# Fitting a nanobody to Roseiflexus endonuclease V

This site on endonuclease V from Roiseflexus sp. posed a mixed chemical problem. A cluster of acidic side chains, costly to strip of water, lay near a loop rich in aromatic rings and prolines, and a 123-residue nanobody had to accommodate both. All structures and binding outcomes here were computed, with no experiment behind them.

Target sequence: MDQSFDQPWPTSLAEARAIQQHIRTRIITHDAHGPIRTVAGVDTGYSGDSALAAVVVLAFPSLEVLDYAVARRQIDFPYVPGYLSFREAPAVLDALASLRIAPDLLICDGHGLAHPRRCGIASHLGVLTDLPSIGCAKSLLVGTHEPPPDVRGAWTPLHDQGEVVGAALRTRPGVRPVYVSIGHRVALETAIRFVMACVTRYRLPETTRAADALASHGRIPR

Starting nanobody: EVQLVESGGGLVQPGGSLTLSCAASGFTLSSYEMAWYRQAPGKKRELVAGITRRGGALYMDSVKGRFTISRDNAKNSVYLQMNSLRAEDTAVYYCATMKNPRGRLDENSEQLWGQGTLVTVSS

Predicted structure:
């Protein structure tokens, strides 16, 4: 199957923005989730003309690996900044559909509300699946912030166009911050707590680390 | 040496057509997503159309239905067919490789750009 999930797929930027605007109206920005017993890391790698999605399900809060899935889809949407989800979401949805153990929460390597149209991949996926979701990105996409204190768990708000869209979070002393944003059904402070609960001794949470290893290197999680 | 060279620009009346060509040398175009950008006087450079390695195309709103991007990997070339031209299409048109810096709104990755070809739409 070489098509994107469930047409129509946009062929113009206006069509893509209309989809993002529709998704934006459906984002729930307060806590509206059940008990969180599993959390999934979500990431995408690239090989040739294809996206390779990886999803790794961890028990929460123990972070034991419970399940994983990969999926590959050929890419039919050219790269444009701020439209990454149109390239990656189809493969991620295929990977999610093949899991044996459904996640209660997604932690996506990418942004949620911290996006020009408030529809980063974490929010796009969250609304499409109706799963609680969080963006945890390695680098800034939009907005400005004060540096967070160099203390584990300290954070500062990320502002864009007069609006708080996320947080710059110091996961451990001496590392660059990560950028946490609401995806769907999780308030910002709750999202920060979930991310910190997935951080061990590395800059990135174990969800991100596991998904990246699988997507980029084919490394089966243990 | 690695380069992209655009050709096919010129003066055309409103409603007319032009075909722009972009020839790559020193590298294999089939490994890249490609795009046409344009820059009108006093304006920022903007994406016109992009094309994936397998031919999936995306257009800016004002050109969809009038412009067609295509690629011919055997000729190591990308084309922009421009129909129903309007005065607002007047610009220098650039061919470029596309990069996919994941999760970013920047172009600090290496992009290869052509030198540009001028299209003037005037009665």
């Amino acid at each position: 199957m070489d098509q994107s999930f469930d047409q129509p797929w946009p062929t113009s930027l206006a069509e893509a923005r209309a989809i993002q605007q529709h998704i934006r109206t459906r984002i729930i920005t307060h806590d509206a989730h059940g008990p969180i017993r599993t959390v999934a890391g979500v990431d995408t790698g690239y090989s040739g003309d294809s996206a390779l999605a990886a999803v790794v399900v961890l028990a929460f809060p123990s972070l034991e690996v419970l399940d994983y899935a990969v999926a590959r889809r050929q890419i039919d949407f050219p790269y444009v900044p701020g439209y990454l989800s149109f390239r990656e979401a189809p493969a991620v949805l295929d990977a999610l559909a093949s899991l044996r153990i459904a996640p209660d929460l997604l932690i996506c390597d990418g942004h949620g509300l911290a996006h020009p149209r408030r529809c980063g991949i974490a929010s796009h996926l969250g609304v499409l699946t109706d799963l609680p979701s969080i963006g945890c990105a390695k680098s800034l996409l939009v907005g400005t912030h004060e540096p967070p204190p160099d203390v584990r768990g300290a954070w500062t708000p990320l502002h864009d166009q007069g609006e708080v869209v996320g947080a710059a979070l110091r996961t451990r002393p001496g590392v660059r911050p990560v950028y946490v944003s609401i995806g769907h059904r999780v308030a910002l402070e709750t999202a920060i707590r979930f991310v910190m609960a997935c951080v061990t001794r590395y800059r990135l949470p174990e969800t991100t680390r596991a998904a990246d290893a699988l997507a980029s290197h084919g490394r089966i999680p243990r | 040496e690695v380069q992209l060279v655009e050709s096919g620009g010129g003066l055309v009346q409103p409603g007319g057509s032009l075909t722009l060509s972009c020839a790559a040398s020193g590298f294999t175009l089939s490994s890249y997503e490609m795009a046409w950008y344009r820059q009108a006087p006093g304006k920022k450079r903007e994406l016109v159309a992009g094309i994936t390695r397998r031919g999936g195309a995306l257009y800016m709103d004002s050109v969809k239905g009038r412009f067609t991007i295509s690629r011919d990997n055997a000729k190591n070339s990308v084309y922009l067919q421009m129909n129903s031209l309007r005065a607002e299409d007047t610009a220098v048109y650039y061919c470029a490789t596309m990069k996919n810096p994941r999760g970013r709104l920047d172009e600090n990755s290496e992009q290869l750009w052509g030198q540009g070809t001028l299209v003037t739409v005037s009665s």

Numbering is sequential along each chain, with no antibody scheme applied. Each variant was compared with the parent sequence, the best design at that point.

## CDR2 and CDR3 along the aromatic loop

With lysine in place of Gly56 in CDR2, predicted binding was essentially unaffected, and the parent sequence stayed. Glycine had only grazed the target's Asp76 and Pro78, whereas lysine lay against Asp76. Contacts with the target's Leu13 were lost, perhaps cancelling any benefit.

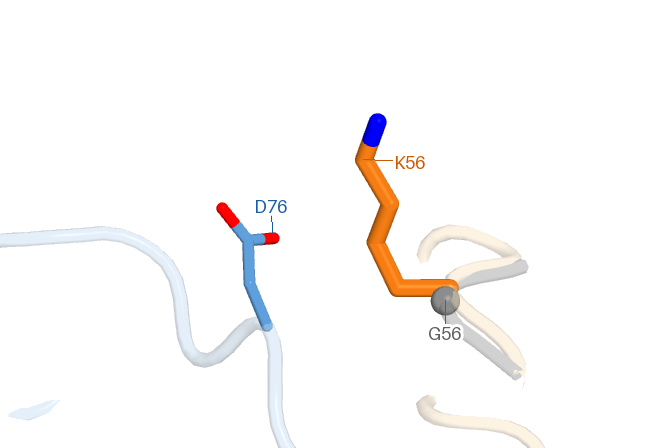
Lysine (orange) in place of Gly56 (gray), with the target's Asp76 in blue. Each close-up shows one of several predicted models, with close polar atoms joined by dashes; the text goes by what most predictions agree on, which may be fewer bonds.

The variant with valine in place of Met98 in CDR3 was predicted to bind slightly better, and became the parent sequence. Methionine had touched the target's Pro78 and Tyr79; valine kept only Tyr79, while the binder's Pro101 reached the target's Leu84. A short, branched side chain may have been cheaper to immobilize.

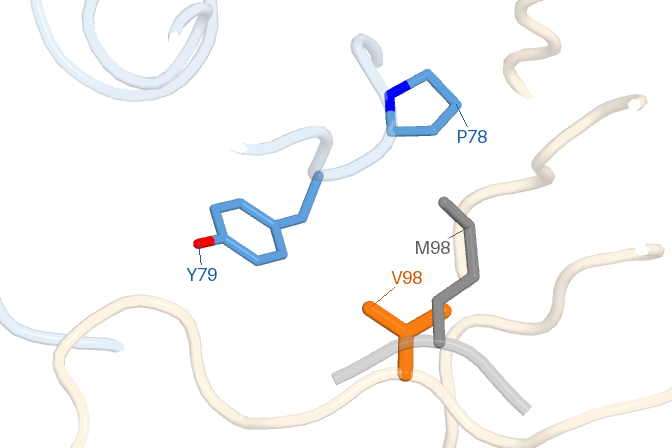
Valine in place of Met98, with the target's Pro78 and Tyr79.

With glutamine in place of Ile51, the modelled nanobody gripped about as tightly, and the substitution was dropped. Both side chains merely brushed the target's Pro78, so their different polarity probably mattered little.

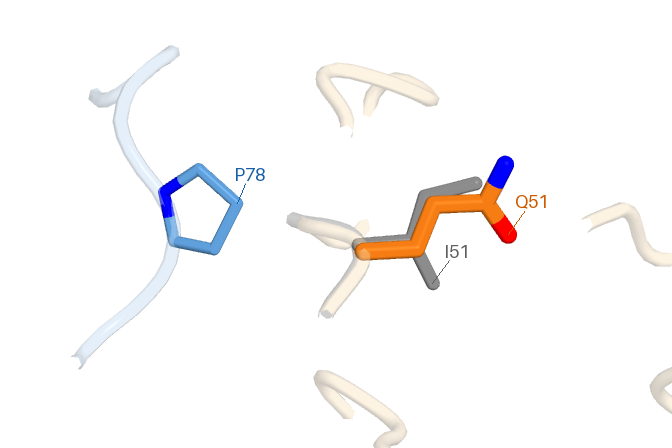
Glutamine in place of Ile51, with the target's Pro78.

Aspartate in place of Thr52 made the predicted interface far weaker. Threonine had nestled against target residues Ile75 through Pro78 and hydrogen-bonded to the Ile75 backbone. The variant could not be placed reliably, so I could only infer that a carboxylate was unwelcome in a snug spot beside the target's Asp76.

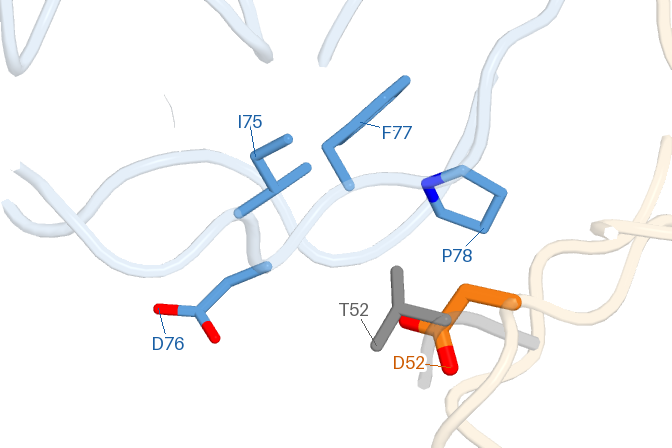
Aspartate in place of Thr52, with the target's Ile75, Asp76, Phe77 and Pro78.

## The middle of CDR3

Leucine in place of Asn100 had little expected effect on binding and was not kept. A glancing contact with the target's Tyr46 gave way to packing against its Tyr79. That suited a hydrophobic side chain, but the binder's Pro101 lost the target's Leu84, suggesting an even trade.

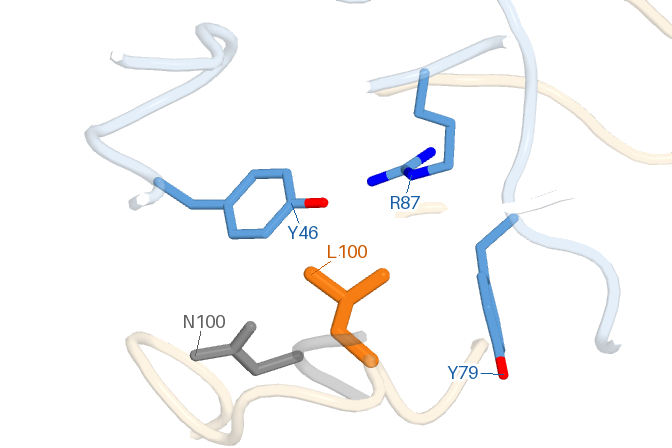
Leucine in place of Asn100, with the target's Tyr46, Tyr79 and Arg87.

With histidine in place of Arg104, computed binding was about the same, and arginine stayed. It had touched and hydrogen-bonded to the target's Ser216, while histidine found no lasting partner. That bond apparently counted for little in this pose.

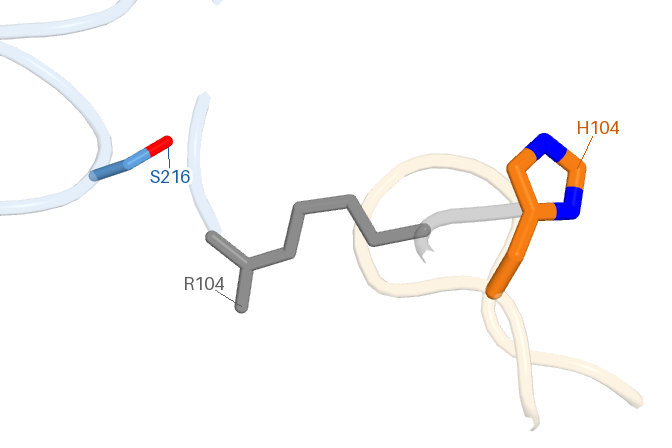
Histidine in place of Arg104, with the target's Ser216.

## CDR2 around the target's Asp76

A variant with tyrosine in place of Thr52 and histidine in place of Arg104 was far inferior to the parent sequence in predicted binding. No trustworthy bound arrangement emerged. Since the histidine alone had been tolerated, suspicion fell on tyrosine, whose ring was probably too large for threonine's niche.

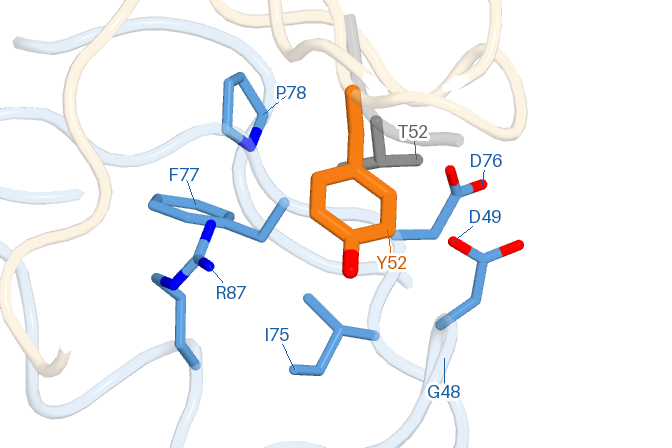
Tyrosine in place of Thr52, with target residues including Ile75, Asp76, Phe77 and Pro78.

With lysine in place of Gly56, now alongside Val98, the nanobody was predicted to grip more tightly, and this became the parent sequence. Lysine again rested on the target's Asp76, a reasonable neighbor for a positive charge, though no salt bridge appeared. The binder's Met60 gained the target's Leu13, while the binder's Asp61 released the target's Ala14. These contacts did not clearly explain why lysine helped only in this background.

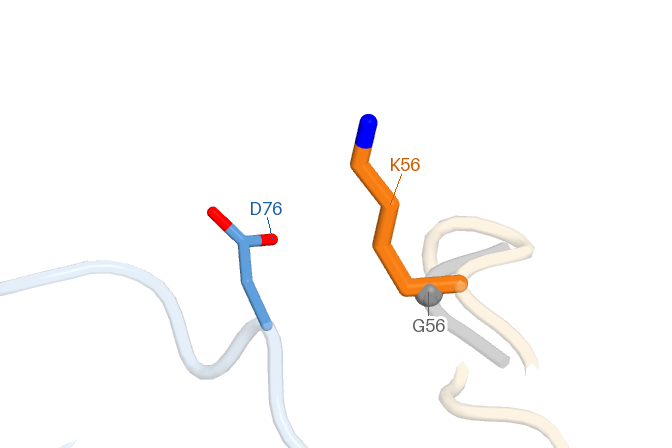
Lysine in place of Gly56, with the target's Asp76.

Asparagine in place of Arg53, together with leucine in place of Arg54, made the modelled interface far weaker. Arg53 had hydrogen-bonded to the backbone of the target's Gly48, but asparagine held no steady contact. Leucine still touched the target's Asp49 and Gln74, yet lacked Arg54's hydrogen bond to Gln74 and salt bridge to Asp76. Removing positive charge from this acidic surface was a plausible cause, though neither substitution was tested alone.

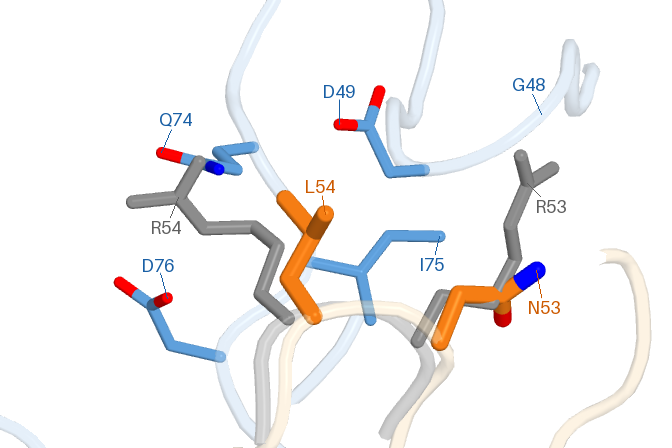
Asparagine and leucine in place of Arg53 and Arg54, with the target's Gly48, Asp49, Gln74, Ile75 and Asp76.

## CDR3 between the acidic cluster and the target's Tyr79

The expected effect of asparagine in place of Arg102 plus phenylalanine in place of Gln111 was stronger binding, and both entered the parent sequence. Arg102 had formed salt bridges with the target's Asp43, Glu88 and Asp109; asparagine instead bonded to the target's Gly48 backbone. The pose shifted, and the binder's Arg104 took up the bridge to Asp109. Phenylalanine lay against the target's Tyr79 and Pro81, where glutamine had made no stable contact. New ring packing with continued charge pairing could explain the gain, but the credit belonged to the pair.

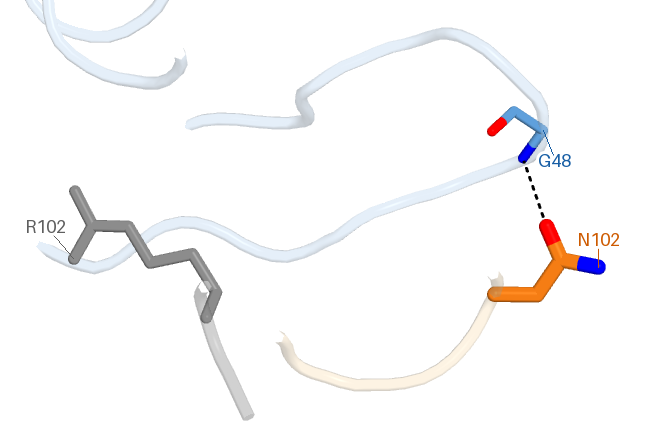
Asparagine in place of Arg102, with the target's Gly48 and the old binder superimposed on the new pose.

With aspartate in place of Asn102, predicted binding hardly changed, and asparagine stayed. Both hydrogen-bonded to the target's Gly48 backbone, which may explain the tolerance, even though the binder's Arg104 exchanged its bridge to the target's Asp109 for a bond to the target's Thr44 backbone.

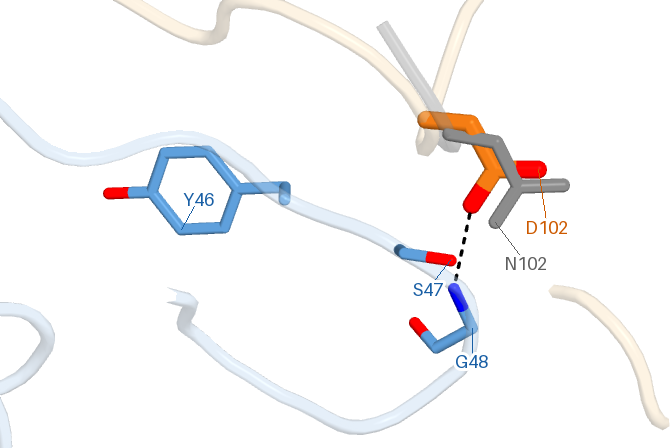
Aspartate in place of Asn102, with the target's Tyr46, Ser47 and Gly48.

A variant with isoleucine in place of Val98 and serine in place of Asp106 was indistinguishable from the parent sequence in computed binding, and was set aside. Isoleucine met the target's Tyr79 as valine had. Binder residue 106 bonded to that tyrosine through its own backbone, which serine could equally supply.

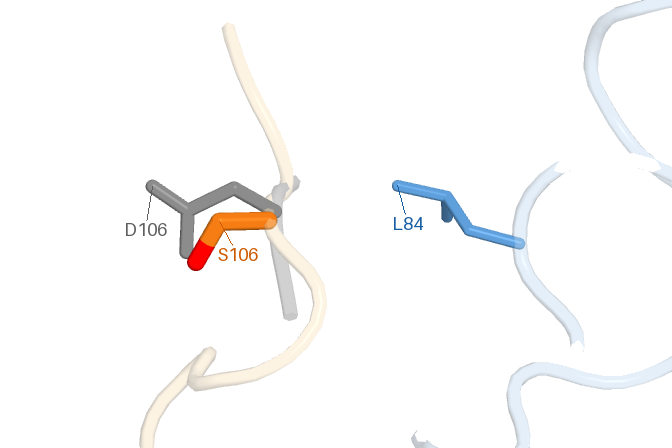
Serine in place of Asp106, with the target's Leu84.

With methionine in place of Phe111, the modelled grip was about as tight, and phenylalanine remained. Methionine kept the target's Tyr79 but lost its Pro81, which the binder's Glu107 picked up. An aromatic ring therefore seemed dispensable here.

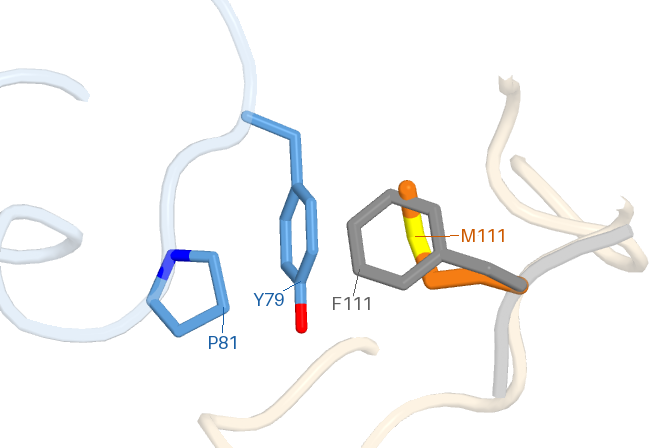
Methionine in place of Phe111, with the target's Tyr79 and Pro81.

Tryptophan in place of the binder's Ser109 left the predicted interface far weaker. Both touched the target's Tyr79, but over in CDR2, Thr52 lost the target's Asp76 and Phe77, and Arg54 lost its bridge to Asp76. The bulky indole may have levered CDR2 out of position.

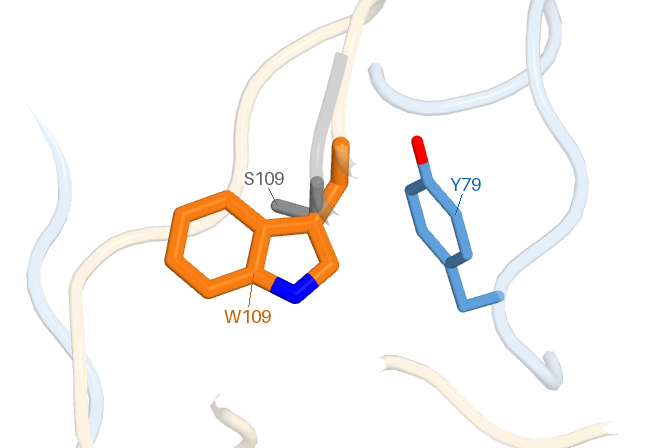
Tryptophan in place of Ser109, with the target's Tyr79.

## The whole interface

The best design carried Lys56, Val98, Asn102 and Phe111. It had a confidently modelled interface and was predicted to bind far better than the starting nanobody.

Final nanobody: EVQLVESGGGLVQPGGSLTLSCAASGFTLSSYEMAWYRQAPGKKRELVAGITRRGKALYMDSVKGRFTISRDNAKNSVYLQMNSLRAEDTAVYYCATVKNPNGRLDENSEFLWGQGTLVTVSS

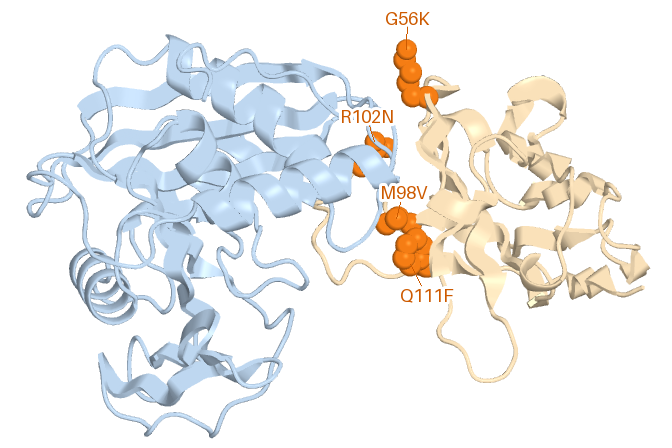
The final complex, with the target pale blue, the binder pale orange and the substituted side chains as orange spheres.

The predictions favored a CDR2 with small, uncharged Thr52 against the target's aromatic loop, and positive side chains at 53, 54 and 56 near the target's Asp49 and Asp76. The binder's Glu33 and Asp61 paired with target arginines, and Leu47 and Leu58 supplied hydrophobic contact, though none of these was varied.

In CDR3, they favored a branched hydrophobic residue at 98 and phenylalanine or methionine at 111, both against the target's Tyr79. Every parent sequence also offered an arginine to the acidic cluster, finally from 104, with asparagine or aspartate acceptable at 102. The changes to avoid, by these predictions, were negative charge or bulk at 52, removing the arginines at 53 and 54 together, and a large ring in place of Ser109.